# Fitting a minibinder to the loops of a monosaccharide porin

This site on a monosaccharide porin posed a mixed chemical problem. It was built mostly of loops, with exposed aromatic and aliphatic side chains scattered among carboxylates, amides and glycines. A 65-residue minibinder had to cover the greasy patches without stranding the polar groups beside them.

Target sequence: MKKSIIATTVAAALSLSANAYSAELLNKDGTILNVYGNLQFAYWNVQAADGDNGSDSRGQFGDNGSTIGFSGEHSLNDSLTAYFKYEFESDADEIKTGNGIDTGDQAYFGIKGRYGDGRVGSWDALIDDWIQDPASNYEFFDVSDSNSAIQGTNGFNTQGTTSTDREGDKFQYLSPDYKGLRLAAGFQLKGNDEDENIGNSDKAAFFGGAEYTLGAVKIAFVYDSLDNYDGDVTGRQFLDVNGNVAGSFDAGDQFGLTMQYKPTDDLRLAFKIEQYNSGDTNFVADEARYALSARYHYGPGDVYGTYQFVDVDNTQFSSAAGVSNNDDETFNEVVLGTTYDLTPSLYTFVEAAYFDREDDLGDGVAVGAAYLF

Starting binder: MKVLSAKIYEPKDAPSLYAVEYITDKGETEYVLVPRVLVQKKLKGMGRKEANKVMAKIVEKAFNK

All structures and binding effects described here were computed, and none should be taken as an experimental measurement.

At the start, the binder's third strand made backbone hydrogen bonds with target Gln237 and Leu239, while its first strand, the following loop and both helices met the surrounding surface. Each step was made from, and judged against, the best design so far, called the reference.

## 1. Valine 37 to leucine, asparagine 64 to serine

Predicted affinity after changing valine 37 to leucine and asparagine 64 to serine stood level with that of the reference. In the first helix, Val37 had touched target Val241, Asn314, Phe317 and Asn326, whereas the longer leucine kept only Phe317. Position 64, in the second helix, had no steady partner either way. The extra carbon apparently bought nothing, and neither replacement was kept.

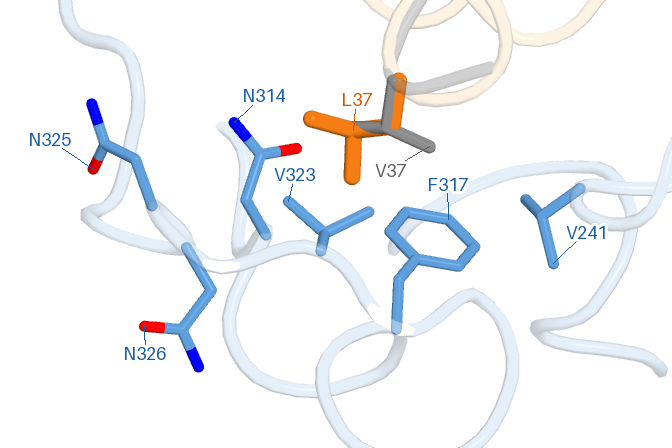
Valine 37 to leucine, with the old side chain gray, the new one orange, and target residues including Val241, Asn314 and Phe317 blue. These views use one predicted model apiece and draw its polar contacts as dashes; the discussion ignores those that don't recur across predictions.

## 2. Alanine 14 to isoleucine

Alanine 14 to isoleucine was expected to come out behind the reference if tested. This loop alanine had rested against target Ala149, and the variant could not be placed reliably. A branched side chain may have been too much for a spot beside a target helix, so alanine stayed.

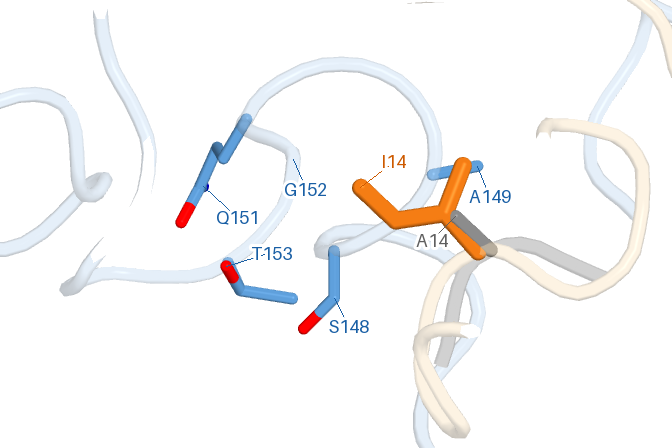
Alanine 14 to isoleucine, laid onto the earlier design's pose near target Ser148 and Ala149.

## 3. Valine 37 to alanine, valine 54 to alanine

With valines 37 and 54 both changed to alanine, the binder performed better than the reference in the predictions. Ala37 still reached target Val241 and Phe317, while position 54 had no lasting contact before or after. Binder Lys41 gained a hydrogen bond to target Asn242 and contact with Ala321, although binder Lys7 lost its salt bridge to target Asp52. A smaller residue at 37 may have let the first helix settle, but neither replacement was tried alone. Both entered the reference.

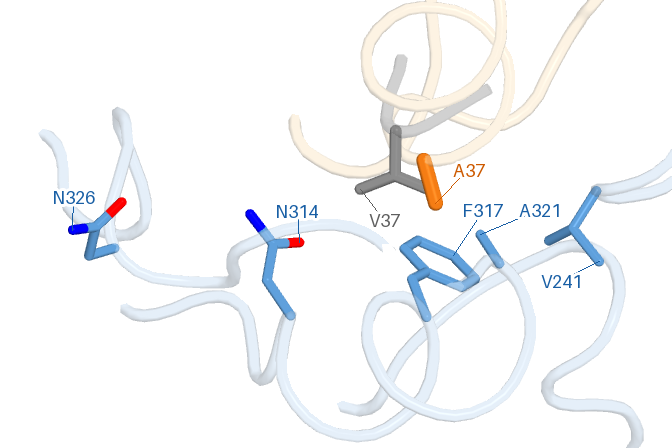
Valine 37 to alanine beside target Val241, Phe317 and Ala321.

## 4. Tyrosine 31 to tryptophan, arginine 36 to leucine

Carrying tyrosine 31 to tryptophan and arginine 36 to leucine, the binder was severely impaired in predicted binding. Tyr31, on the third strand, had lain against target Phe156, and Arg36, in the first helix, had grazed target Asn314 and Phe331. No trustworthy pose emerged, so I could not tell whether the larger ring or the lost charge mattered more. The pair was dropped.

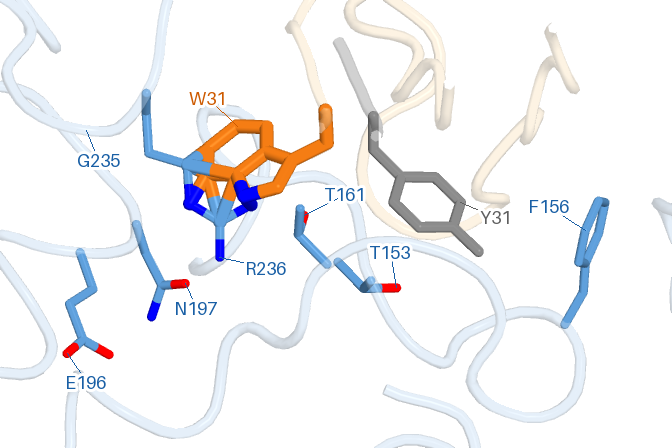
Tyrosine 31 to tryptophan with target Thr153, Phe156 and Arg236.

## 5. Leucine 17 to tyrosine, lysine 49 to phenylalanine

My read of the prediction for leucine 17 to tyrosine with lysine 49 to phenylalanine: probably a large loss in affinity. Leu17, on the second strand, had sat against target Phe238 and Val284, while Lys49, in the second helix, only brushed target Asp52. The variant's placement was uncertain. Tyrosine might have crowded the hydrophobic patch, or phenylalanine might have suited the acidic surroundings poorly. The reference stood.

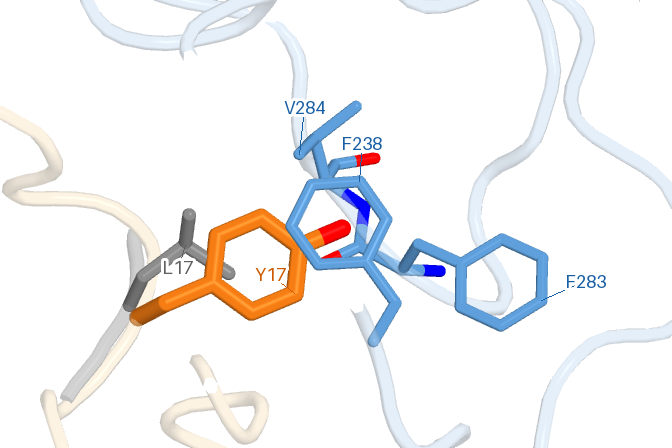
Leucine 17 to tyrosine, overlaid on the earlier design's pose beside target Phe238, Phe283 and Val284.

## 6. Glutamate 10 to proline

Computed affinity after changing glutamate 10 to proline stood above that of the reference. The loop glutamate had touched target Arg357 and hydrogen-bonded to the backbone of Glu358, but its charge lay close to that residue's carboxylate. Proline instead nestled against target Glu358 and Leu361, and binder Lys7 regained its salt bridge to target Asp52. Relief of repulsion was the likeliest reason, perhaps helped by a stiffer loop. Pro10 was carried forward.

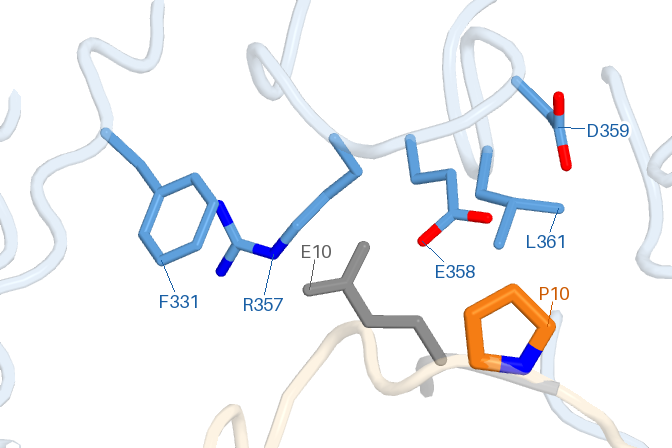
Glutamate 10 to proline near target Arg357, Glu358 and Leu361.

## 7. Leucine 33 to lysine, leucine 38 to isoleucine

In a test, leucine 33 to lysine with leucine 38 to isoleucine would be expected to trail the reference. On the third strand, Lys33 preserved the backbone pairing and the contact with target Phe238, but traded target Ile198 for Gly152. Ile38 met target Val241 as leucine had, while binder Lys41 lost its hydrogen bond to target Asn242. Putting a charge against hydrophobic surface was a plausible cost, though not one isolated here. Both leucines stayed.

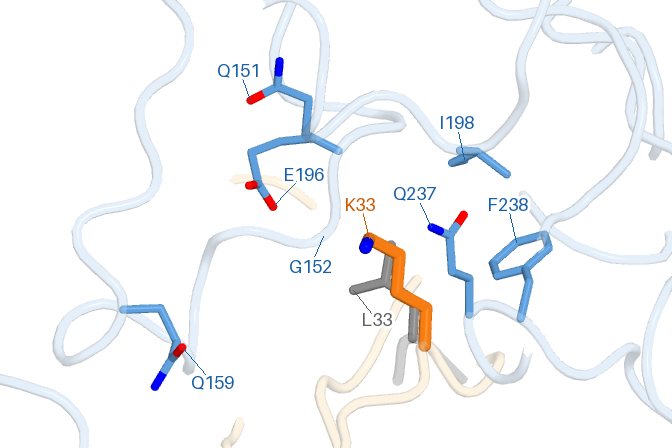
Leucine 33 to lysine among target Gly152, Ile198, Gln237 and Phe238.

## 8. Proline 11 to leucine, alanine 19 to leucine

The form with proline 11 to leucine and alanine 19 to leucine performed far better than the reference in the modelling. Pro11 in the loop had only skimmed target Arg357 and Leu361, and Ala19 on the second strand had hardly reached target Gln159. Both leucines now lay against target Phe156, with Leu19 also covering target Thr153. Elsewhere, binder Gln40 gained a hydrogen bond to target Asn325. Burying the aromatic ring probably drove the gain, although the credit could not be divided. This became the reference.

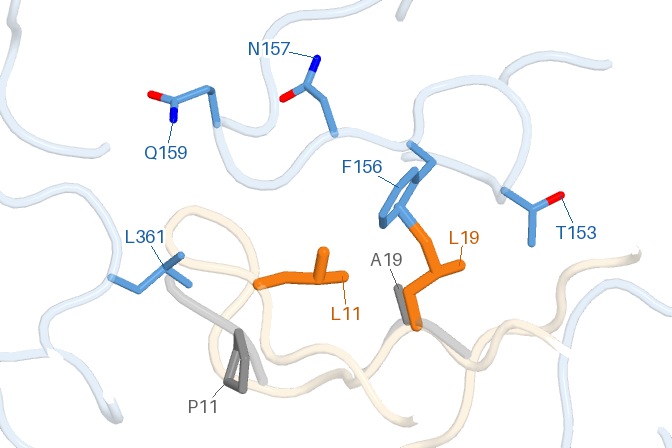
Proline 11 to leucine and alanine 19 to leucine, with target Thr153, Phe156 and Gln159.

## 9. Aspartate 13 to glutamate

With aspartate 13 changed to glutamate, the binder was essentially unchanged in predicted binding. The loop aspartate had made only glancing contacts. Glutamate reached target Ser144 and Thr162 and hydrogen-bonded to the backbone of Asp145, but also approached that residue's negative charge. Repulsion and contacts lost elsewhere may have cancelled the benefit, and Asp13 remained.

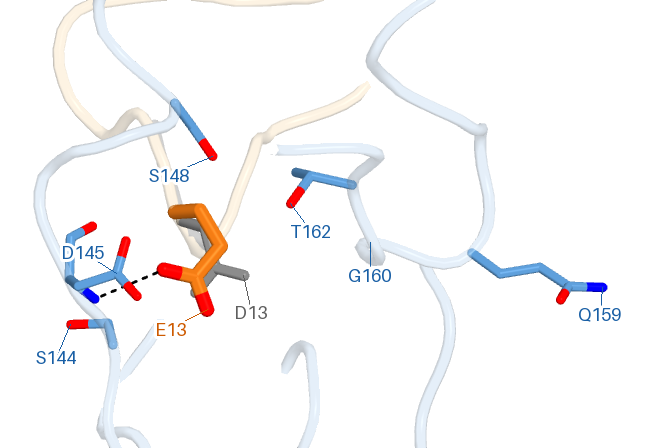
Aspartate 13 to glutamate near target Ser144, Asp145 and Thr162.

## 10. Glutamine 40 to asparagine

I read the prediction for glutamine 40 to asparagine as probably no real difference. The shorter amide, in the first helix, lost the hydrogen bond to target Asn325, while binder Ser16 picked up contact with target Ala285. That bond was apparently worth little, as is common where water competes. The reference kept Gln40.

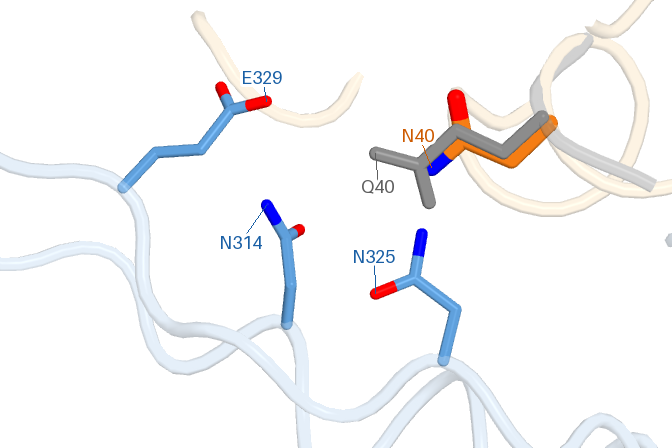
Glutamine 40 to asparagine with target Asn314, Asn325 and Glu329.

## 11. Isoleucine 8 to tyrosine, alanine 62 to leucine

Modelled affinity after isoleucine 8 to tyrosine and alanine 62 to leucine stood far below that of the reference. Position 8, on the first strand, stayed at the margin of the interface. In the second helix, Leu62 kept alanine's contact with target Leu239 and added Gly243. Other contacts formed too, but binder Lys12 left target Leu361 and Gly362, and binder Ser16 left target Val284. The added bulk may have shifted the binder, though the contacts did not explain so large a loss. Neither replacement was retained.

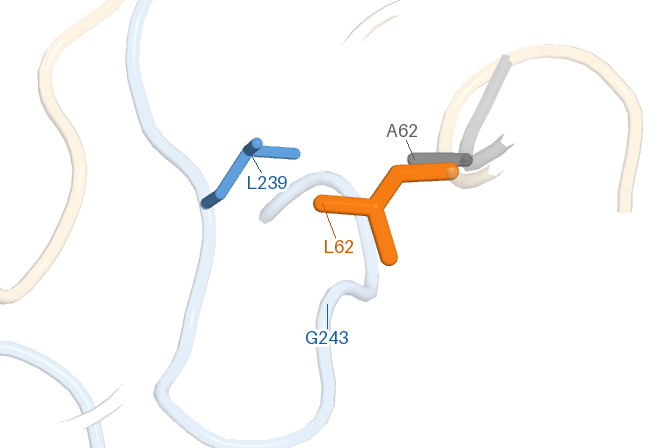
Alanine 62 to leucine beside target Leu239 and Gly243, with the old binder laid onto the new pose.

## 12. Asparagine 52 to histidine, phenylalanine 63 to proline

Asparagine 52 to histidine with phenylalanine 63 to proline was predicted to finish behind the reference. His52 touched target Gly51 but lacked asparagine's hydrogen bond to its backbone. Phe63 had covered target Arg236, Leu239 and Val245, and that packing gave way to hydrogen bonds from the binder's backbone to target Arg236. These presumably did not repay the losses, and proline may also have distorted the end of the second helix. The reference was unchanged.

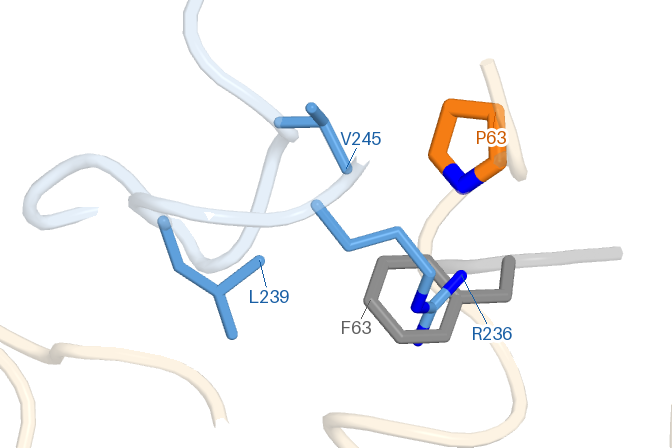
Phenylalanine 63 to proline with target Arg236, Leu239 and Val245.

## 13. Valine 32 to tryptophan, phenylalanine 63 to glutamine

The form with valine 32 to tryptophan and phenylalanine 63 to glutamine was computed to perform far worse than the reference. On the third strand, Trp32 kept valine's contacts with target Gln237, Phe238 and Leu239 and extended to Val245. Gln63 found no steady partner, and binder Ser16 lost target Val284 and Phe317. Together with the previous step, this suggested that the ring at 63 mattered, although it was never removed alone. Both replacements were discarded.

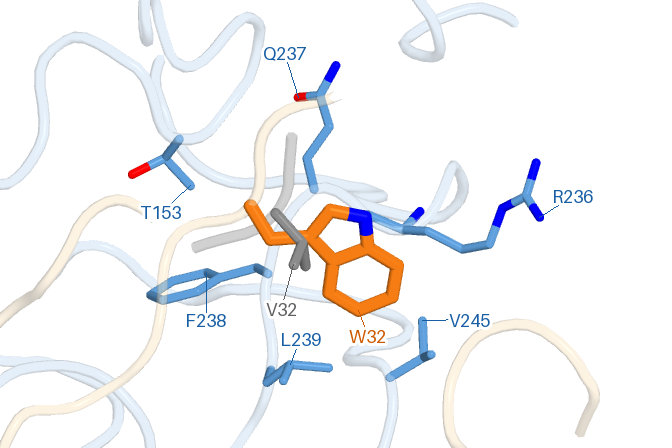
Valine 32 to tryptophan beside target Gln237, Phe238, Leu239 and Val245.

## 14. Leucine 11 to tyrosine

Carrying leucine 11 to tyrosine, the binder was impaired in predicted binding relative to the reference. Either side chain touched target Phe156, so the contacts alone did not explain the difference. Leucine's compact, nonpolar shape may simply have fitted the ring better, and it was kept.

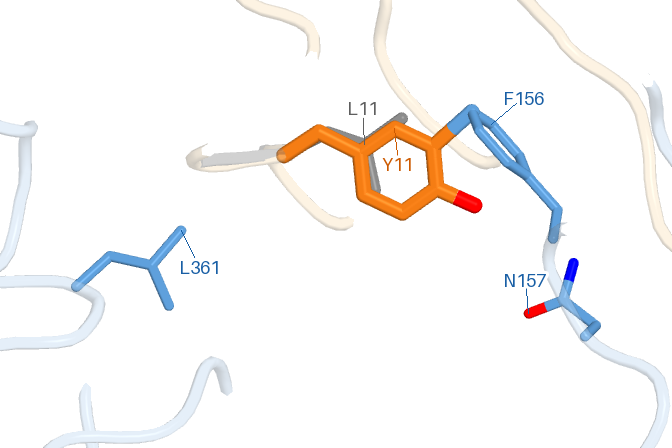
Leucine 11 to tyrosine near target Phe156, Asn157 and Leu361.

## 15. Proline 10 to tryptophan, arginine 36 to asparagine

My reading of proline 10 to tryptophan with arginine 36 to asparagine was a probable large loss in computed affinity. Trp10 touched and hydrogen-bonded to target Glu358 but gave up Leu361. In the reference, Arg36 by now formed a salt bridge with target Glu329, which asparagine reduced to a hydrogen bond. A looser loop, the missing charge pair or both could have been responsible. Pro10 and Arg36 stayed.

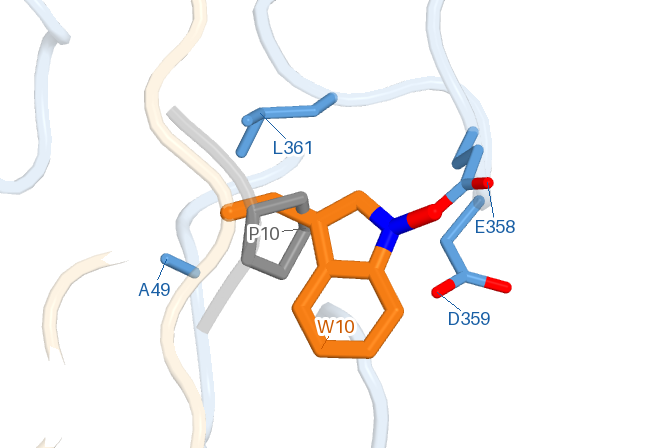
Proline 10 to tryptophan with target Glu358, Asp359 and Leu361.

## 16. Tyrosine 9 to histidine, serine 16 to threonine

Predicted affinity after tyrosine 9 to histidine and serine 16 to threonine stood below that of the reference. Tyr9 had spanned target Ala49, Asp50, Gly51 and Phe156, whereas histidine met only Thr158, and binder Lys7 lost its packing against target Gly51 and Asp52. In the loop, Thr16 still touched target Val284, Ala285 and Phe317, but without serine's hydrogen bond to the Ala285 backbone. Either loss could have accounted for the result, and neither replacement was adopted.

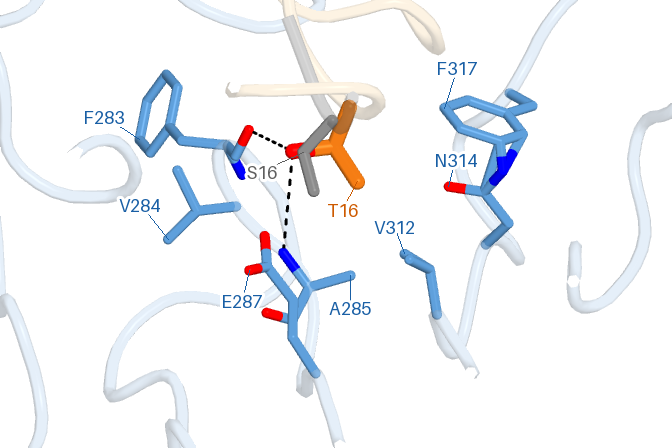
Serine 16 to threonine among target Val284, Ala285 and Phe317.

## What the predictions favored

The best design was the reference established in step 8: MKVLSAKIYPLKDAPSLYLVEYITDKGETEYVLVPRALVQKKLKGMGRKEANKAMAKIVEKAFNK

It differed from the start by Pro10, Leu11, Leu19, Ala37 and Ala54, and was predicted to bind far better, with a confidently modelled interface.

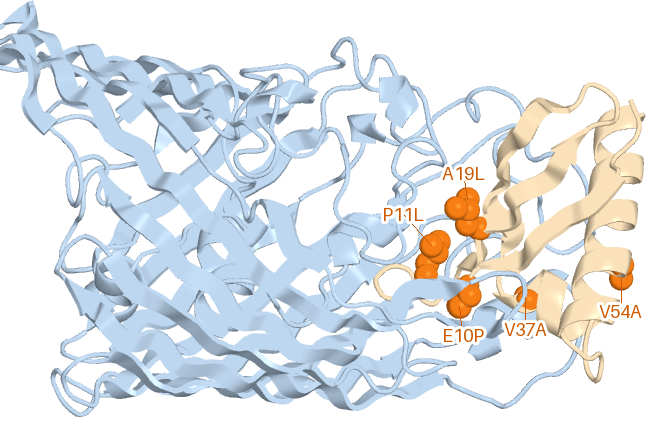
The final complex, with the target pale blue, the binder pale orange and the side chains that differ from the start as orange spheres.

The predictions favored closely fitted nonpolar side chains over the target's exposed hydrophobic residues. Binder Leu11 and Leu19 joined Tyr9 around target Phe156. Binder Leu17, Val32, Leu33 and Phe63 covered the region of target Phe238 and Leu239, with Leu33 also supplying the backbone pairing. Near target Glu358, proline was preferred to an acid at binder position 10, and alanine suited binder positions 14 and 37. Around these patches, binder Lys7, Arg36 and Arg48 paired with target Asp52, Glu329 and Asp359, respectively.

The clearest things to avoid were glutamate at binder position 10, tyrosine at 11 and isoleucine at 14. Paired replacements argued less directly against a charge at 33, against large new aromatics, and against losing Tyr9, Arg36 or Phe63. Extra hydrogen bonds alone were a poor guide, and predicted binding seemed to benefit more from burying hydrophobic surface without crowding it and from keeping like charges apart.